The target is a halobacterial output domain-containing protein from Natrialbaceae.

Target sequence: MSAVTQSPRYTEISVSDHAYERWAERSSRPKLNPRVAWLEAIPVDYPSAKPPAEYARYHEVTEMILLADPNGRLVTCIPLEHRSQNEQQYVRSQVTDE

The binder is a nanobody (VHH) with this starting sequence: EVQLVESGGGLVQAGGSLRLSCAASGFTVSDYRTGWYRQAPGKQRVVVASIDTDGDPAYANSVKGRFTISRDNAKNTVYLQMNSLKPEDTAVYYCARVTEYGNTVTISWGQGTQVTVSS

The predicted pose of the binder on its target:
């Protein structure tokens, strides 16, 4: 069994129809291409990710969690503010890393 | 050939201001998303501010209200006005052009300019 890892090498990502809809509905920057958001986003540990999502990144400008599957497909995006306070703090601590 | 040349970095006291400039050649700045990224020692390069083709800016939360991105299309130049600087803003700042082609997004980087904010 392969270990699951977060990888910054996913600079090329496809975007599912569902992820486009979530981005359009929820992003503070709906005109920003979610592929650009993925490239700008910082890999984070996100324990609440459910299959098929295996990789998570946090996009600070929009405050969105971006979730991708093992095939490099963005499957959804979630505003961090919709998550519990503990989850918000856990994610934010990983991008400030000070 | 695409080139991005940053200038305006330096040493500044906390609370001070700097203005970074990014002179672009080989492309028209208003045709692409452009922006500023920064990298502190031992950290990943992260977005600070970007400006899209319509001229709409976006900022990382850590810099909102303190930094302003702008561009001068006549000079083919992108700027970052940095006010109320903090030691945490210490980093190498890079100008960037973002290109989308099919499923690929790439970033063209400048050489970087050092900003050091002392307490």
């Amino acid at each position: 069994m392969s270990a699951v890892t977060q990888s910054p090498r996913y600079t090329e990502i496809s975007v599912s129809d569902h992820a486009y809809e979530r981005w359009a509905e929820r992003s503070s920057r709906p005109k920003l291409n979610p592929r650009v958001a993925w490239l700008e986003a910082i890999p984070v540990d996100y324990p609440s990710a459910k299959p098929p999502a295996e990789y998570a990144r946090y996009h600070e400008v929009t405050e969105m969690i971006l979730l991708a599957d093992p095939n490099g497909r963005l499957v959804t995006c979630i505003p961090l503010e919709h998550r519990s306070q503990n989850e918000q703090q856990y994610v934010r601590s990983q991008v400030t890393d000070e | 050939e695409v080139q991005l040349v940053e200038s305006g970095g330096g040493l500044v006291q906390a609370g001070g201001s700097l203005r970074l400039s990014c002179a672009a050649s080989g492309f028209t700045v208003s045709d692409y998303r452009t922006g500023w990224y920064r990298q502190a020692p031992g950290k990943q390069r992260v977005v600070v501010a970007s400006i899209d083709t319509d001229g709409d800016p976006a900022y990382a939360n850590s810099v909102k209200g303190r930094f302003t991105i702008s561009r001068d299309n006549a000079k083919n130049t992108v700027y970052l006005q940095m006010n109320s600087l903090k030691p945490e803003d210490t980093a190498v700042y890079y100008c960037a052009r973002v290109t989308e082609y099919g499923n690929t997004v790439t970033i063209s980087w400048g050489q970087g300019t050092q900003v050091t904010v002392s307490s």

The site centres on a target helix carrying R35, V36, L39 and E40. Around it lie loop residues, including R29, K31, L32, N33, I42, E60 and V61, and the strand residue E63. The nanobody meets the helix with CDR3, the loop before it mainly with CDR1 and CDR2, and the surface around E40 and V61 with its framework. Numbering is sequential along each chain and follows no antibody scheme.

All structures and outcomes here are predictions from a structural model, plausible but untested by experiment. Each trial mutates the baseline, meaning the best design so far, and is compared with it.

## Trial 1: G102P

G102P, in CDR3, is expected to help and enters the baseline. Glycine and proline both only graze target R35, so the contacts do not explain the gain. Proline restricts the backbone and may hold the loop in a shape that suits the site.

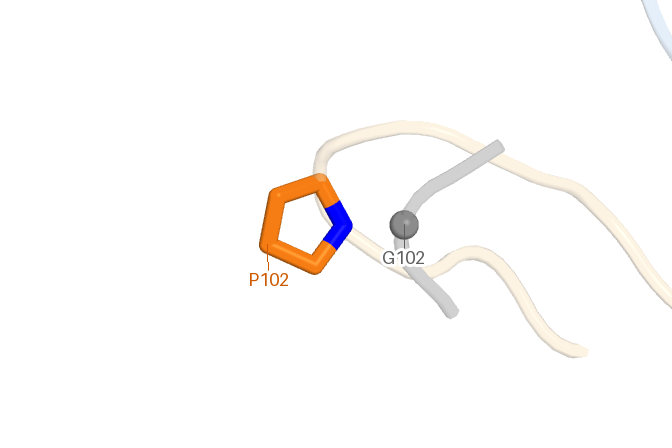
G102P, with the old residue in gray and the new in orange; target residues, blue in close-ups, are too distant to be drawn here. Each close-up shows one of several predicted models, with close polar atoms joined by dashes; the text counts only contacts that most of the models share.

## Trial 2: R33A

In CDR1, R33A is expected to hurt badly. The arginine rests against target L32, whereas the alanine variant cannot be placed reliably on the target. A methyl group probably falls short of the leucine that arginine's long side chain reaches. R33 stays.

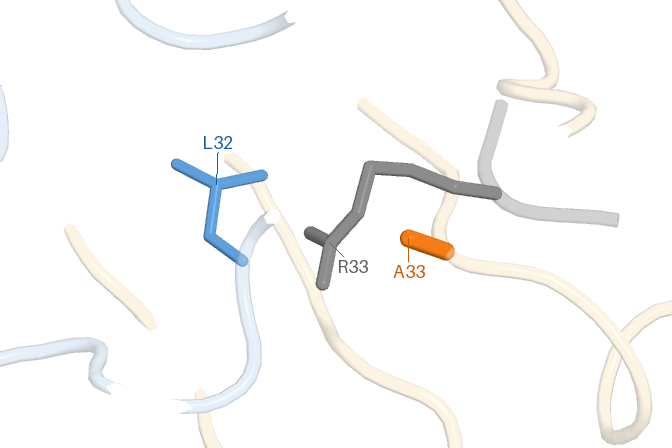
R33A beside target L32.

## Trial 3: T104D

The CDR3 mutation T104D is expected to hurt severely and is dropped. Threonine hydrogen-bonds to the backbone of target T11, and with aspartate no dependable complex emerges. Aspartate cannot donate a hydrogen bond as a hydroxyl can, and its charge may be poorly accommodated against the backbone.

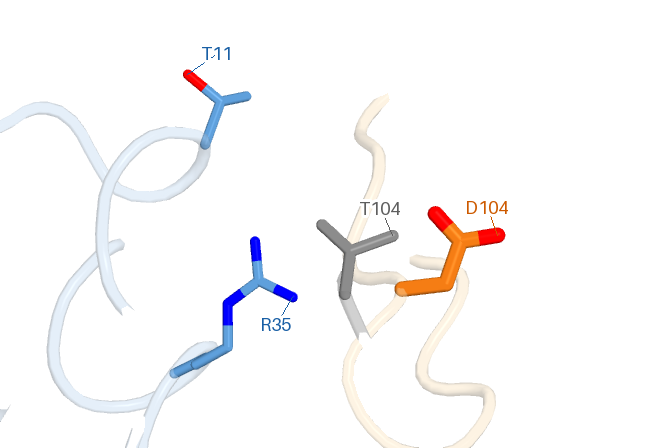
T104D with target T11 and R35.

## Trial 4: R33Y

Placing tyrosine in CDR1 through R33Y is expected to hurt, so the baseline keeps arginine. Its packing against target L32 gives way to an uncertain binding mode. Tyrosine offers ample surface for a leucine, which suggests that bulk alone does not replace arginine's shape or charge.

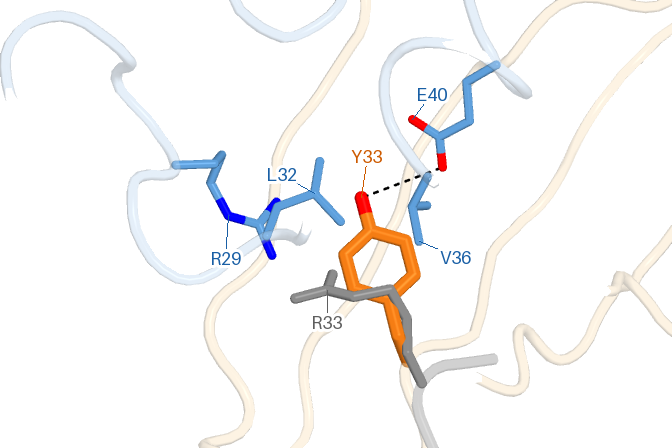
R33Y among target R29, L32, V36 and E40.

## Trial 5: R33W

R33W is expected to hurt a great deal and is set aside. Where arginine lies against target L32, tryptophan leaves the nanobody without a well-defined position. Its broad, rigid ring system may be unable to follow the path of a slender, flexible chain.

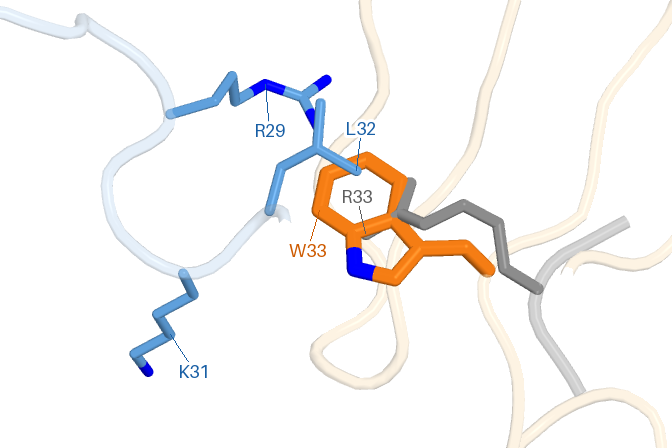
R33W with target R29, K31 and L32.

## Trial 6: R33Q

Glutamine at the same position, R33Q, is expected to hurt substantially, and the baseline stands. The modelled complex is too uncertain to show whether anything replaces arginine's contact with target L32. Glutamine is flexible and polar but shorter and neutral, so reach, charge or both may matter.

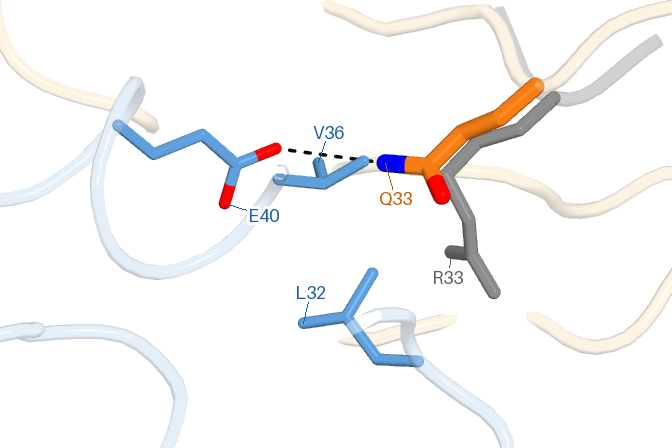
R33Q near target L32, V36 and E40.

## Trial 7: D54E

Little change is expected from D54E in CDR2, and it is not adopted. Aspartate forms a salt bridge with target K31, while the longer glutamate only brushes that lysine. Keeping a negative charge nearby may be enough, even without a close ion pair.

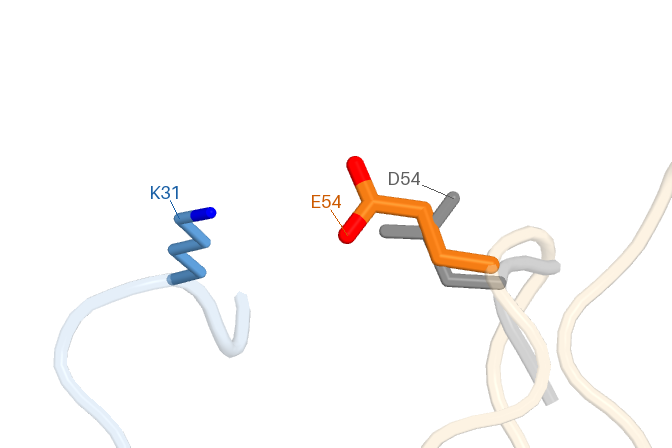
D54E beside target K31.

## Trial 8: V105L

V105L, in CDR3, is expected to hurt sharply. Valine nestles against R35, V36 and L39 on the target helix, but the leucine variant has no trustworthy placement. Both residues are hydrophobic, so the likely problem is shape: leucine extends farther and branches differently. Valine is retained.

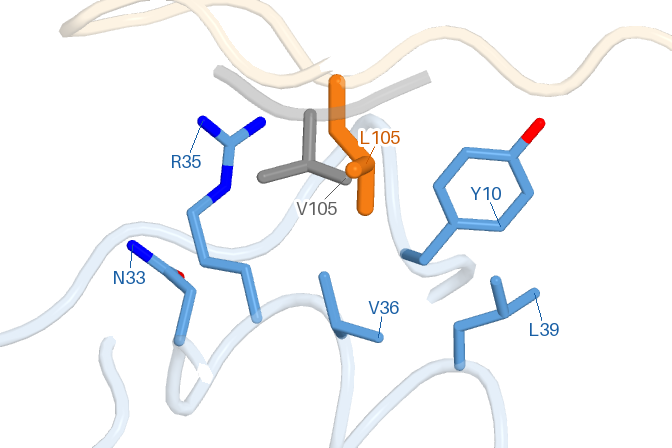
V105L with target Y10, N33, R35, V36 and L39.

## Trial 9: I107H

Farther along CDR3, I107H is expected to hurt greatly and is left out. Isoleucine makes a hydrophobic contact with target L39, and with histidine the arrangement of the chains becomes doubtful. The polar imidazole ring is probably a poor partner for this nonpolar part of the helix.

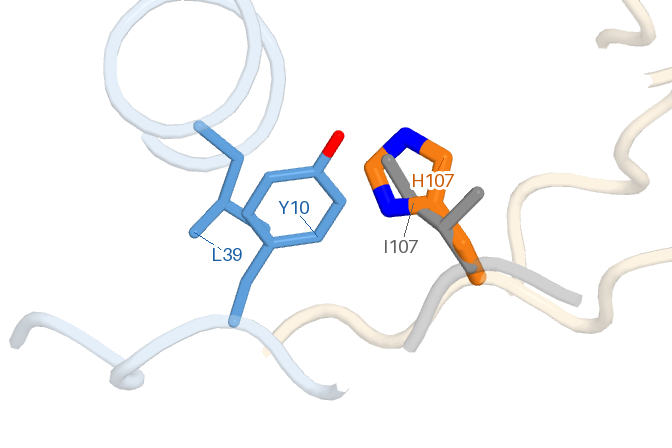
I107H near target Y10 and L39.

## Trial 10: D54Y

The CDR2 mutation D54Y is expected to hurt, leaving the baseline as it is. Tyrosine cannot reproduce aspartate's salt bridge to target K31, and the variant does not settle convincingly on the site. Since glutamate is tolerated, lost charge is a plausible cause, though the ring's bulk could contribute.

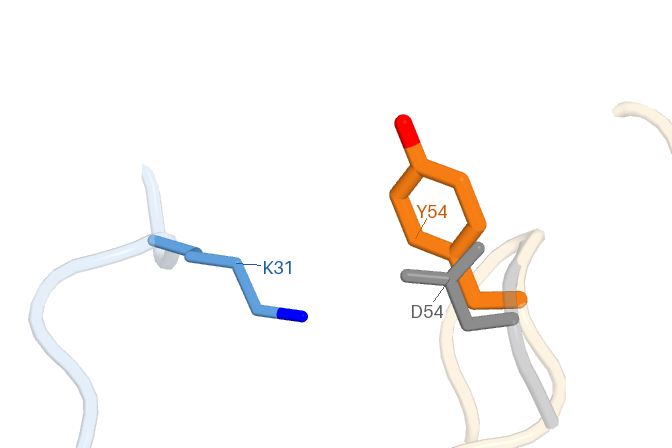
D54Y next to target K31.

## Trial 11: Y59A

Y59A, in CDR2, is expected to make little difference, and tyrosine remains. Either residue has only a glancing contact with target V61. Removing the whole ring at no clear cost suggests that tyrosine contributes little to this interface.

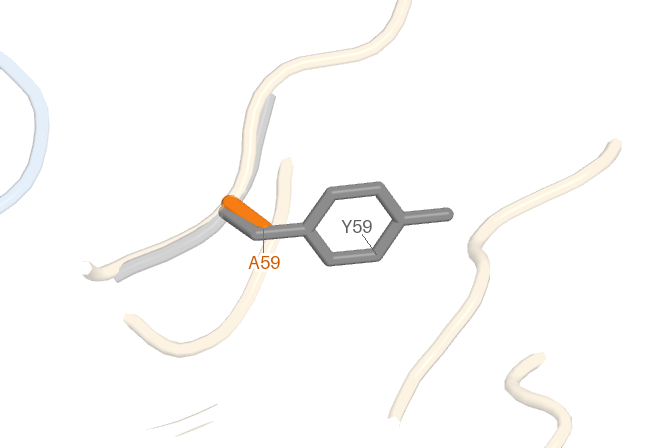
Y59A, with no target residue near enough to be drawn.

## Trial 12: D54L

With D54L, the change in CDR2 is expected to hurt and is not kept. The carboxylate that pairs with target K31 is gone, and the nanobody's placement becomes unreliable. Neutral leucine and tyrosine both fare worse while glutamate holds level, pointing to a preference for an acid here.

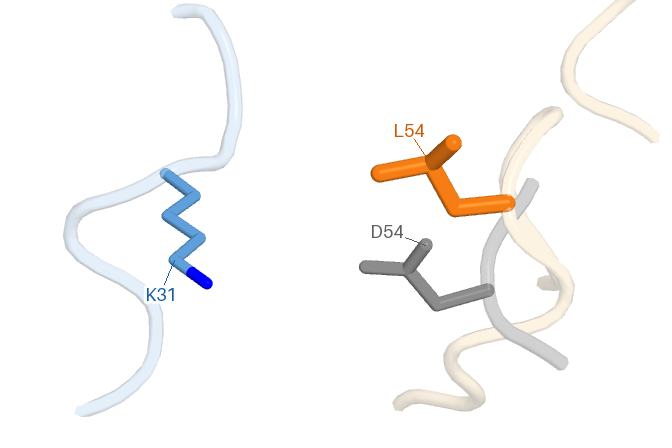
D54L alongside target K31.

## Trial 13: N103H

N103H in CDR3 is expected neither to help nor to hurt. Asparagine only skims target R35 in the baseline, while histidine makes a backbone-mediated hydrogen bond with it. The bond brings no evident benefit, perhaps because it merely replaces one to water. N103 stays.

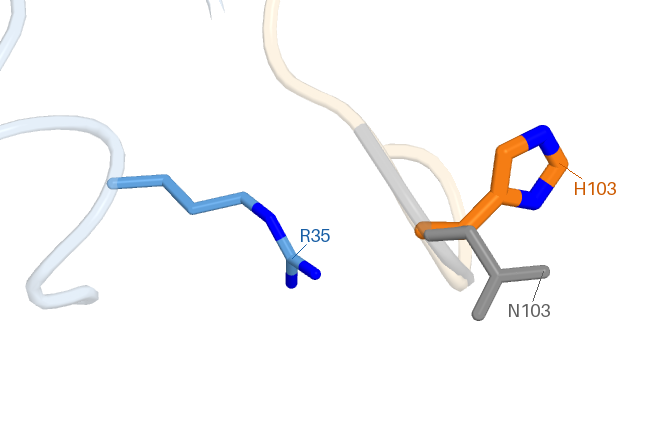
N103H beside target R35.

## Trial 14: I107F

I107F, in CDR3, is expected to help greatly, and it joins G102P in the baseline. Both side chains lie against target L39, so the partner is unchanged. Phenylalanine's broad nonpolar face may cover that leucine more fully. Alongside the histidine result, this suggests that a ring is useful here when it is hydrophobic.

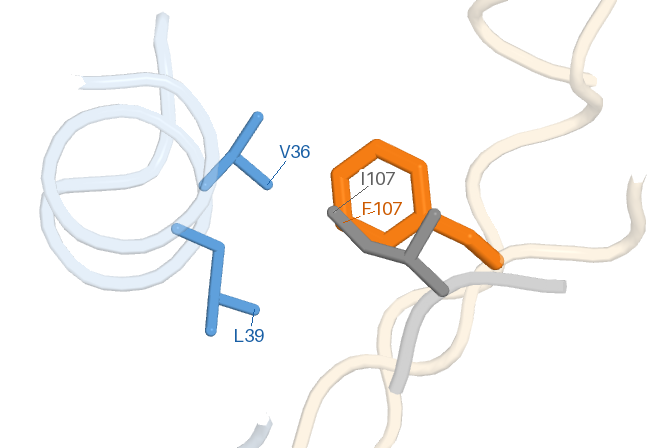
I107F with target V36 and L39.

## Trial 15: N103R

The expected effect of N103R is neutral, and it is not carried forward. Like asparagine, arginine makes only fleeting contact with target E12 and R35. This CDR3 position seems too loosely engaged for a positive charge to gain much from the glutamate or suffer much from the target's arginine.

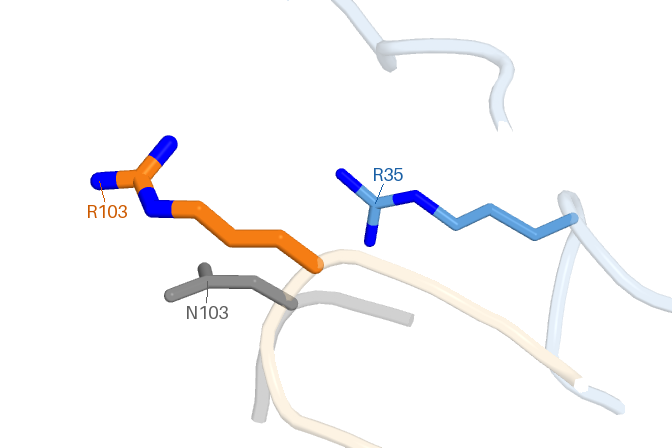
N103R next to target R35.

## Trial 16: N103W

No appreciable change is expected from N103W, so asparagine is kept. Light contact with target E12 and R35 becomes light contact with R35 alone. Tolerance of histidine, arginine and tryptophan suggests that this side chain faces mostly into solvent.

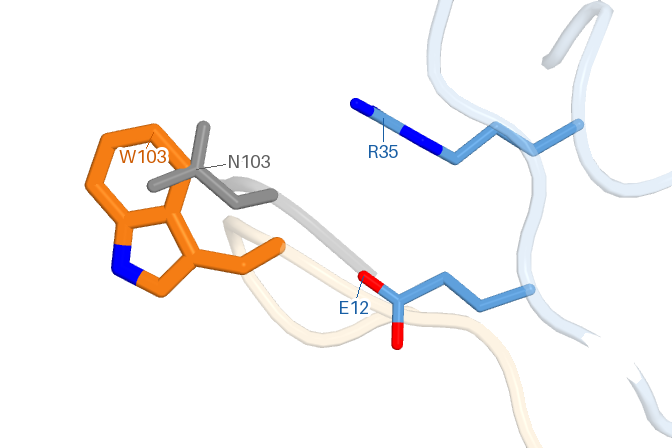
N103W with target E12 and R35.

## Trial 17: Y59W

Enlarging the CDR2 ring with Y59W is expected to help, and the baseline takes it on. Tryptophan keeps tyrosine's marginal contact with target V61 and also grazes R29. Nearby, binder N61 gains a backbone-to-backbone hydrogen bond with target E60. As alanine makes little difference here, the benefit may be indirect, with the larger ring settling the adjoining backbone in a way tyrosine does not.

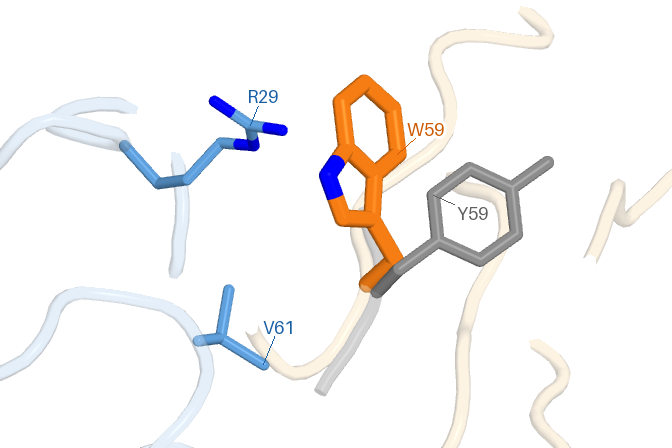
Y59W near target R29 and V61.

## Trial 18: R33M

R33M, in CDR1, is expected to hurt and is not retained. Methionine preserves the packing against target L32 and adds V36, but the backbone hydrogen bond between binder N61 and target E60 disappears. A long, flexible chain seems able to supply the packing, while arginine's charged tip may contribute something the direct contacts do not reveal.

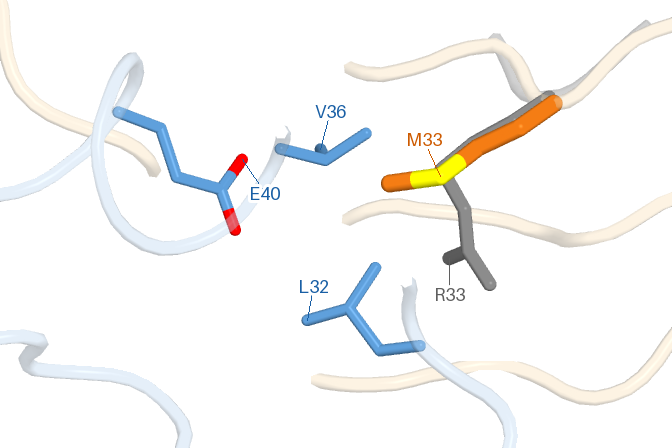
R33M with target L32, V36 and E40.

## Trial 19: V105D

Introducing an acid into CDR3 with V105D is expected to hurt, so valine stays. Valine sits against target R35, V36 and L39, whereas aspartate finds no lasting partner and the nanobody shifts. Binder T106 now hydrogen-bonds to target R35 and leans on L39. However, binder N61 loses its hydrogen bonds to target E60 and E63, and binder E100 loses its bond to target N33. The shift may avoid burying a charge on a hydrophobic patch, at the expense of polar contacts elsewhere.

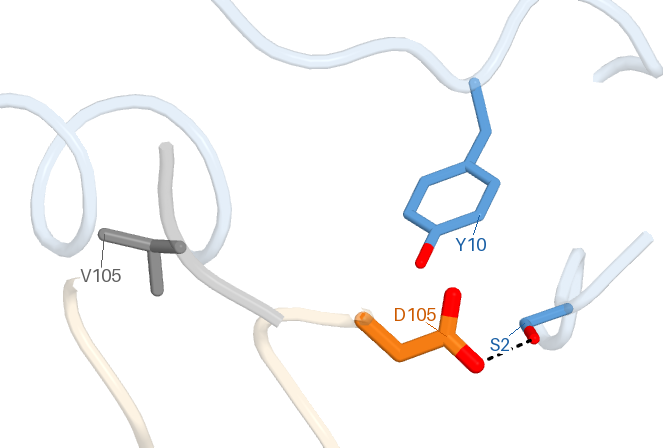
V105D, with the old binder laid onto the new pose and target S2 and Y10 drawn.

## The best design and what the target favors

The highest-ranked variant combines Y59W, G102P and I107F. It is predicted to be far better than the starting design, and its interface is modelled with confidence.

Final sequence: EVQLVESGGGLVQAGGSLRLSCAASGFTVSDYRTGWYRQAPGKQRVVVASIDTDGDPAWANSVKGRFTISRDNAKNTVYLQMNSLKPEDTAVYYCARVTEYPNTVTFSWGQGTQVTVSS

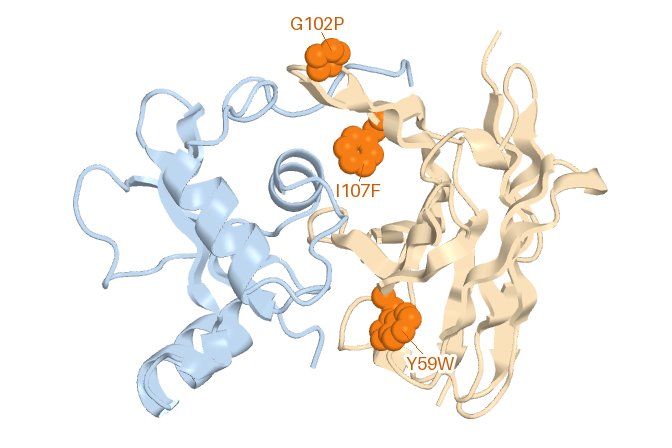
The whole final complex, with the target in pale blue, the binder in pale orange and the side chains that differ from the start as orange spheres.

The predictions favor a closely fitted hydrophobic CDR3 surface against the target helix: compact valine at binder position 105 and phenylalanine at 107, both meeting target L39. They disfavor leucine or aspartate at 105 and histidine at 107. In the same loop, proline is preferred to glycine at 102, and threonine, which bonds to the backbone of target T11, is strongly preferred to aspartate at 104. Position 103 accepts varied side chains without clear gain.

Against the target loop before the helix, the predictions favor arginine at binder position 33, resting on target L32, over every replacement tried. Position 54 does best with an acid, as binder D52, D54 and D56 all form salt bridges with target K31 in the final model. Tryptophan is the favored residue at 59, possibly because it supports binder N61 against target E60 and E63.

Other contacts are untested by mutation, including binder Y37 with target E40, V46 with I42, V47 with E40 and V61, K43 with D97, V98 with V36, and E100 with N33. With those in place, the predictions favor keeping the binder's R33, T104, V105 and an acid at 54, together with a rigid residue at 102 and large, mostly nonpolar rings at 59 and 107.